The site on this TIGR04076 family protein posed a mixed chemical problem: a binder had to cover nonpolar side chains while accommodating the charged groups and exposed backbone around them. All binding effects described here were predicted from computed structures, and neither the effects nor the structures were measured.

Target sequence: MTLKALEKGAFQLYDLKVIVVVPDGTPDVTPSTLLPCNAYLNDSFELRGELLFLPPGQGMSIYSIGSVLPLLAAKQRVTQPNDWMSYDADVACPDPLCPSRLRIKRTAIRTFYPDGSQEVEQLQSDVESQGQGEVVDVRK

The starting design was a two-helix minibinder of 74 residues: GIDEQIEILNKIESDAAKQYVELSNQIKEQMQQQTQQNSEENRREIRKKMRKLMKLVVLLFLLADPIHRLLRMR

The two are predicted to dock like this:
């Protein structure tokens, strides 16, 4: 297994998306159902490089964030393709009554260059929300 | 070298992260099943797993910054 060589001083991190999901077959849960942990299906946040972003106007339970927070730096590391880190991780919601999981997805690989520039390569398009491919906006 | 240090620490971090996810999900399953068989043995087992989970939390937080600093130094 060979990691891609980068110029000296450059490094890479994966961007992440953390999404509230429920296991397949969970009864009576729709996107409008308030979960016991005070969240809705598909509530999410993103890591773009070292920064965390919430959708405008959306909250996220601090207890849900806390349950995944120890994993986020680790999930951003560049790993071998066959490492379990390459796969989505589903972390149990900390509320014992809540059926939800927090899914941690790698969404892009971001290269940081010594001159301060960044390049982003998307791993998957987010076609579910729009029914067509989408290029994620690159931050300045 | 620094690349060898990064590789060693990444393996430790990856293994700890895997254990955290697995253990967190096991604890959740055991807590949900507690209503069917409420026993002191089950409660004791859950507490033991929670203590291990807390040690993994500490390890993951302690690893995050040193690994990041090494990556930036390459």
């Amino acid at each position: 297994m060979t990691l891609k060589a980068l110029e000296k001083g450059a490094f890479q991190l994966y961007d992440l998306k953390v999404i509230v999901v429920v296991p397949d077959g969970t009864p009576d849960v729709t996107p409008s159902t308030l979960l016991p942990c005070n969240a809705y299906l598909n509530d999410s946040f993103e890591l773009r490089g070292e920064l965390l972003f919430l959708p405008p106007g959306q909250g996220m339970s601090i207890y849900s964030i806390g349950s995944v927070l120890p994993l986020l730096a680790a999930k951003q590391r560049v790993t071998q393709p066959n490492d379990w880190m390459s796969y989505d991780a589903d972390v149990a919601c900390p509320d014992p009554l809540c059926p939800s999981r927090l899914r941690i997805k790698r969404t892009a690989i971001r290269t940081f260059y010594p001159d301060g520039s960044q390049e982003v390569e998307q791993l998957q398009s987010d076609v579910e929300s729009q029914g067509q491919g989408e290029v994620v906006d690159v931050r300045k | 070298g620094i690349d060898e240090q990064i590789e060693i620490l990444n393996k430790i971090e990856s293994d700890a992260a895997k254990q955290y996810v697995e253990l967190s999900n096991q604890i959740k399953e055991q807590m949900q099943q507690q209503t069917q068989q409420n026993s002191e043995e089950n409660r004791r087992e859950i507490r033991k797993k929670m203590r291990k989970l807390m040690k993994l939390v500490v390890l993951l937080f302690l690893l995050a910054d040193p690994i990041h600093r090494l990556l930036r130094m390459r």

Each variant was compared with its parent, the best design up to that point. Target residues are labelled as such, and all others belong to the binder.

## Variant 1

K28->H, in helix 1, increased predicted affinity and was carried forward. Like lysine, histidine lay against target A92 and P96 and hydrogen-bonded to the backbone of target C93, but the bonds to the target backbone at D95 and C98 disappeared. The contacts did not explain the gain, although a less flexible side chain may cost less to immobilize.

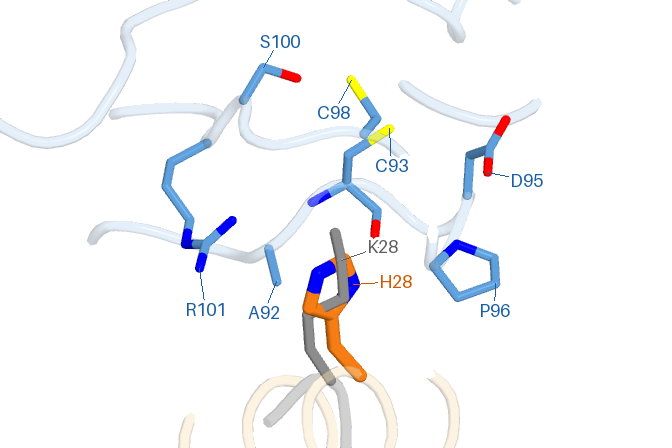
K28->H near target A92, C93 and P96, with the old side chain gray, the new one orange and target residues blue. Each close-up shows one of several predicted models, with close polar atoms joined by dashes; the text follows the consensus of the predictions, so the two can differ.

## Variant 2

With S14->V in helix 1, computed binding stayed about the same, and the parent was kept. Valine still touched target M85 but gave up the hydrogen bonds to target D83 and W84, while H28 gained one to the backbone of target C98. The serine's bonds therefore seemed dispensable or readily offset.

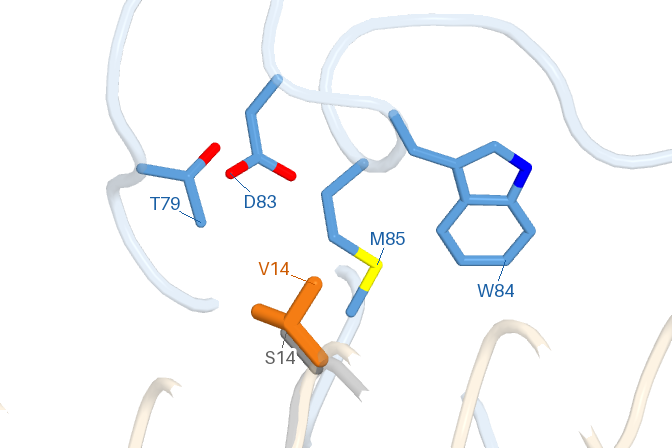
S14->V beside target D83, W84 and M85.

## Variant 3

The combination of N10->I and E13->Q in helix 1 with R72->E in helix 2 was predicted to bind more weakly and was dropped. Glutamine replaced the salt bridge to target R77 with a hydrogen bond. I10 settled against that arginine, A64 and I67 lost their contacts with it, and position 72 stayed on target F11. Losing the charge pair was a plausible cause, but no mutation was isolated.

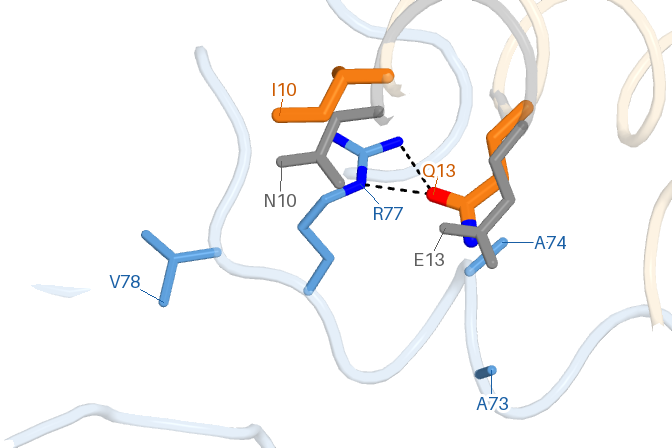
E13->Q and N10->I with target A74, R77 and V78.

## Variant 4

Computed binding went down sharply with N10->A, A64->D and R74->V, so the parent stood. Position 10 lost its marginal contact with target R77 and V78, and the terminal valine only grazed target G9. In helix 2, D64 kept the backbone hydrogen bond to target R77 and now met target A73. A carboxylate against this nonpolar residue may have been costly to desolvate, though the other mutations could have contributed.

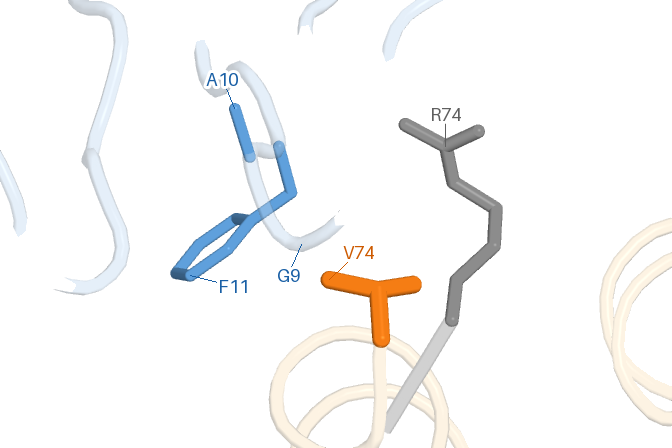
R74->V near target G9, A10 and F11.

## Variant 5

E22->R left predicted affinity essentially unchanged and was not retained. Neither side chain at this helix 1 position made a lasting contact with the target, which probably explained why the charge reversal was tolerated.

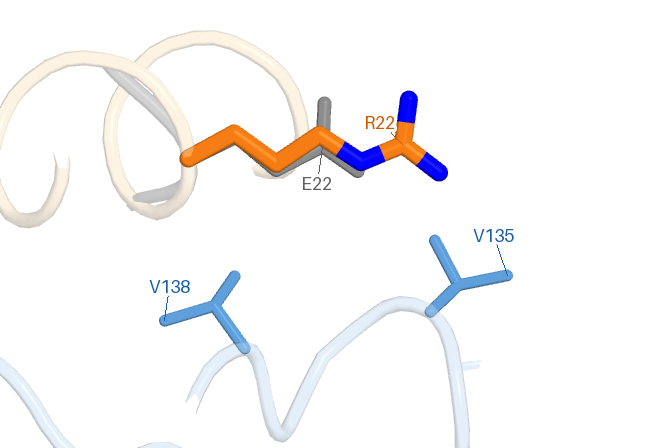
E22->R shown with target V135 and V138.

## Variant 6

Predicted affinity decreased with F61->V, and phenylalanine was kept. Its ring had reached from helix 2 to cover L69 and P70 on a target helix, whereas valine made no persistent contact. The shorter side chain apparently could not reach this nonpolar patch.

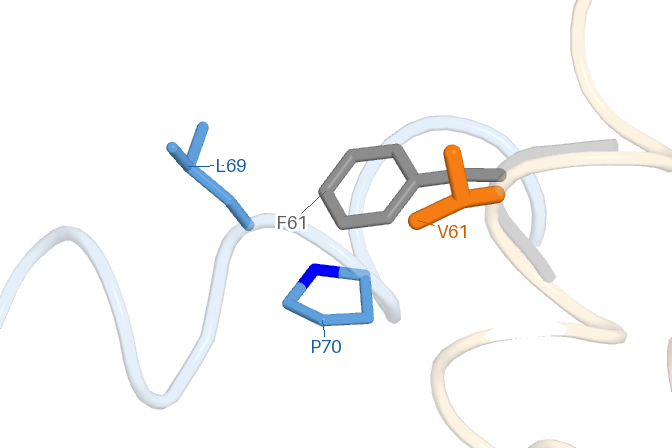
F61->V with target L69 and P70.

## Variant 7

The V57->T variant was predicted to bind more tightly and became the parent. Both residues rested on target P70 from helix 2. Threonine preserves the branched shape of valine while exchanging a methyl for a hydroxyl, but no new contact accounted for the improvement.

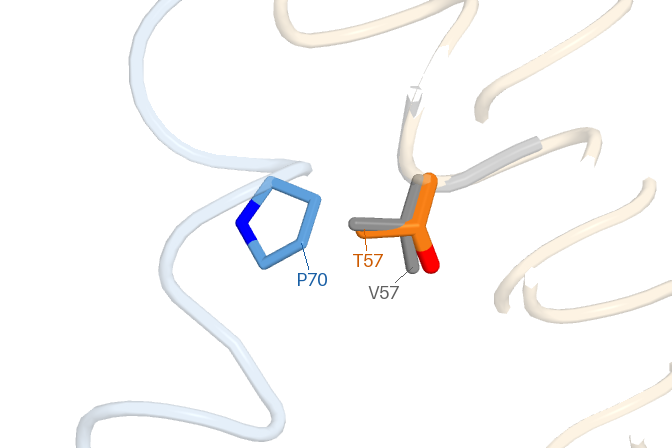
V57->T beside target P70.

## Variant 8

Computed binding went up when K18->R, Q26->E and R72->K were combined, and all three entered the parent. Position 18 still lay on target W84 and position 72 on target F11, each pairing a long cationic side chain with an aromatic ring. Position 26, in helix 1, had no stable target contact before or after. These unchanged contacts did not reveal which mutation helped.

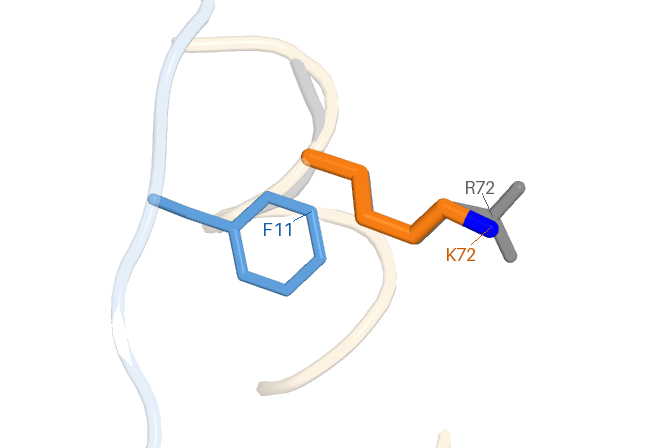
R72->K next to target F11.

## Variant 9

Together, K11->E, M31->K and F61->L made little difference to predicted affinity and were set aside. In helix 1, position 11 remained out of contact, and K31 leaned on target P96 as methionine had. L61 lost target L69 but, unlike the earlier valine, still reached target P70. Covering that proline may have been sufficient, although compensation among the mutations was possible.

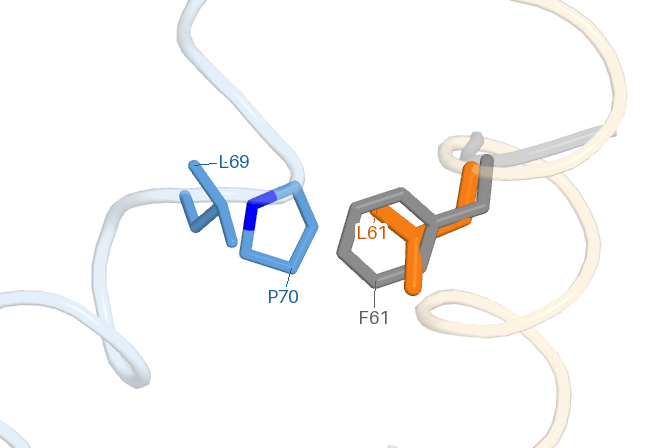
F61->L alongside target L69 and P70.

## Variant 10

E13->W caused a large decrease in predicted affinity and was discarded. Tryptophan touched target A73 as well as A74 and R77, but could not form the glutamate's salt bridge. S14 also lost its hydrogen bonds to target W84. Because variant 2 had tolerated losing those bonds, the missing charge pair or the added bulk was the likelier cause.

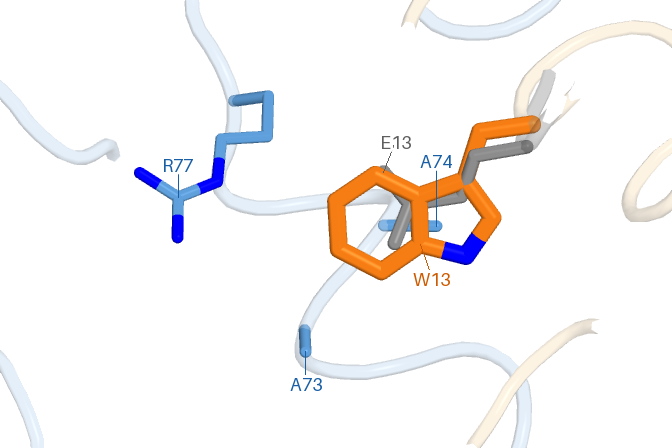
E13->W with target A73, A74 and R77.

## Variant 11

With A64->Y, the binder was predicted to bind more weakly, so alanine stayed. The backbone hydrogen bond to target R77 persisted and tyrosine added contact with target A73, while H68 no longer packed against target E50. Alongside the aspartate in variant 4, this suggested that position 64 had little room for a larger side chain.

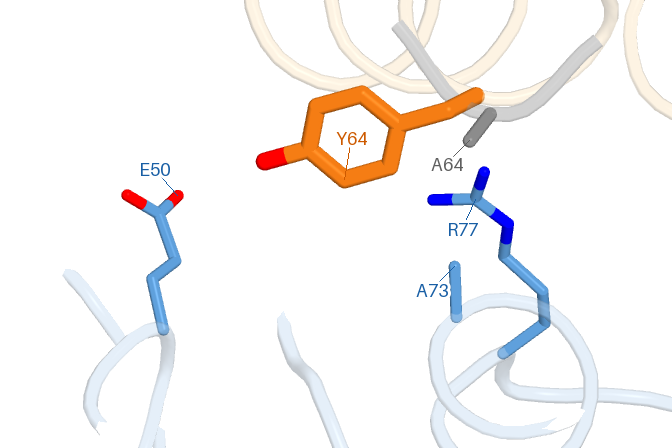
A64->Y near target E50, A73 and R77.

## Variant 12

Computed binding held roughly steady after T35->L, and the parent was unchanged. Threonine, late in helix 1, had only brushed target L97, whereas leucine lay against target loop residues P96 and L97. S14 meanwhile lost contact with target M85. The added nonpolar contact at this edge brought no evident net benefit.

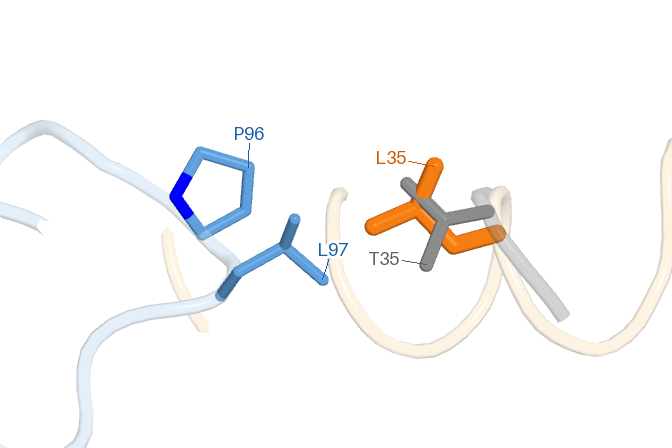
T35->L beside target P96 and L97.

## Variant 13

R74->Q, at the C terminus, had no appreciable effect on predicted affinity and was not adopted. Both residues formed a backbone-to-backbone hydrogen bond with target G9, an interaction that presumably depended little on the side chain.

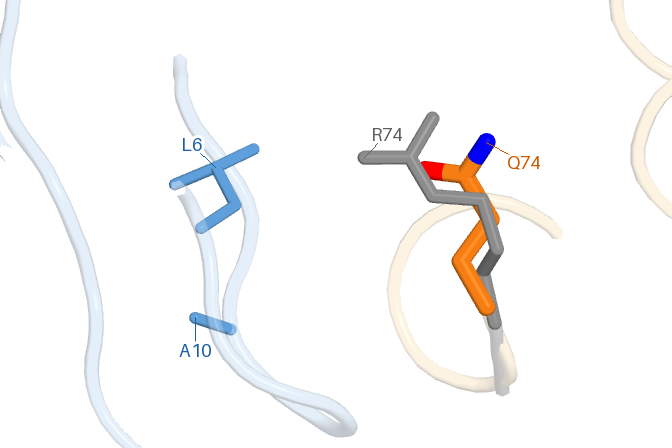
R74->Q shown with target L6 and A10.

## Variant 14

A variant bearing Q30->N, L62->K and K72->R was predicted to bind about as tightly as the parent, which was kept. Positions 30 in helix 1 and 62 in helix 2 stayed off the interface. The restored arginine contacted target F11 as lysine had, and R74 gained a hydrogen bond to the backbone of target A10. Either basic residue thus appeared acceptable at position 72.

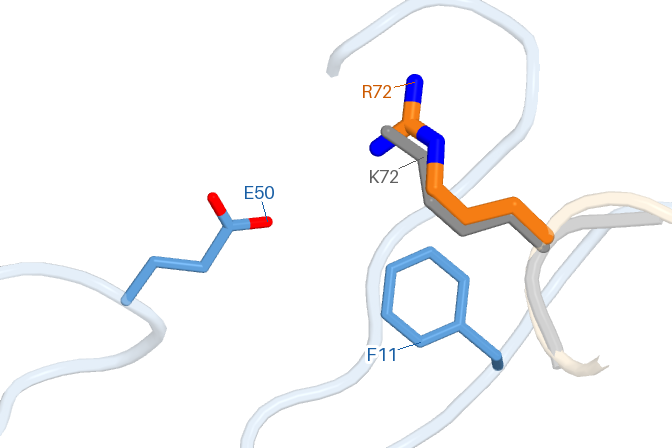
K72->R near target F11 and E50.

## Variant 15

Predicted affinity hardly moved with N10->Q, and asparagine was retained. It had only skimmed target R77 and V78, while the longer glutamine hydrogen-bonded to the backbone of target V78, and S14 lost touch with target M85. The new bond may simply have replaced one to water.

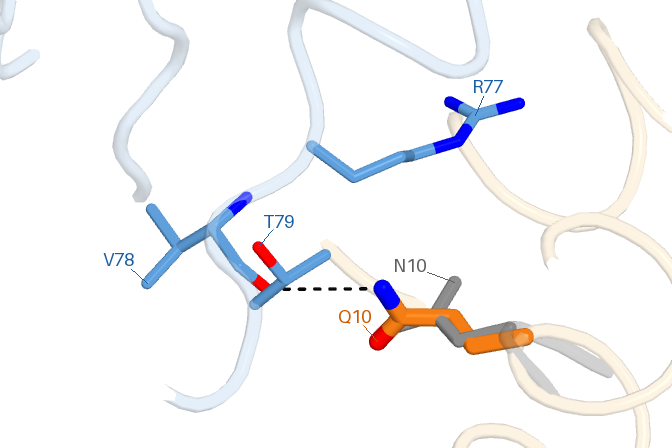
N10->Q with target R77, V78 and T79.

## Variant 16

For E13->Y, computed binding went down steeply, and the parent stood. Tyrosine lay against target A73, A74 and R77 and hydrogen-bonded to the backbone of target A74. As with tryptophan, the salt bridge vanished, along with the bonds from S14 to target W84. Extra aromatic contact again seemed a poor substitute for the smaller, charged glutamate.

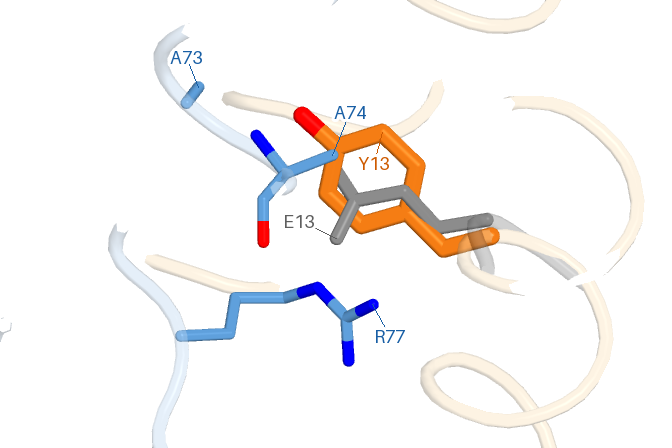
E13->Y beside target A73, A74 and R77.

## Final design and preferences of the site

The best design was variant 8, which carried K18->R, Q26->E, K28->H, V57->T and R72->K. It was predicted to bind far more tightly than the starting design, and its interface was modelled with confidence.

Final sequence: GIDEQIEILNKIESDAARQYVELSNEIHEQMQQQTQQNSEENRREIRKKMRKLMKLTVLLFLLADPIHRLLKMR

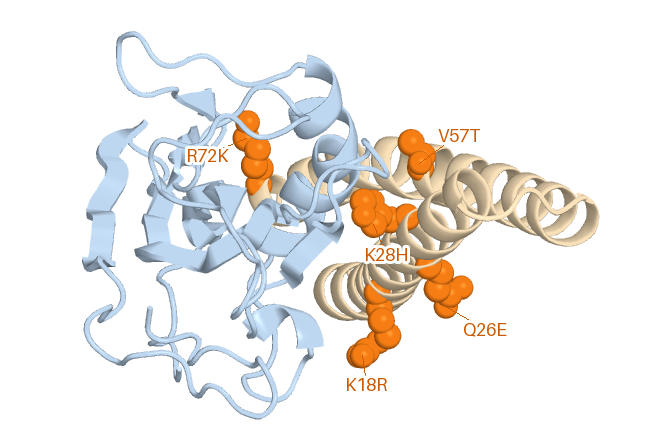
The final complex, with the target pale blue, the binder pale orange and side chains that differ from the start as orange spheres.

In this model, Y20, T57, L60 and F61 surrounded target P70, while A17, R18 and V21 covered target W84. Hydrogen bonds ran from Y20, N25, H28 and Q32 to the target backbone, and from H68 to target E50. Several of these positions were never mutated, so their individual importance remained untested.

The predictions most strongly favored glutamate at position 13, paired with target R77. They also favored a hydrophobic side chain at 61 long enough to reach target P70, a small residue at 64, histidine over lysine at 28, and threonine over valine at 57. Long basic residues at 18 and 72 were compatible with target W84 and F11, while the single mutations at 10, 14, 22, 35 and 74 offered little. The predictions argued against aromatic residues at 13, shortening 61 to valine, and placing bulk or, less certainly, negative charge at 64.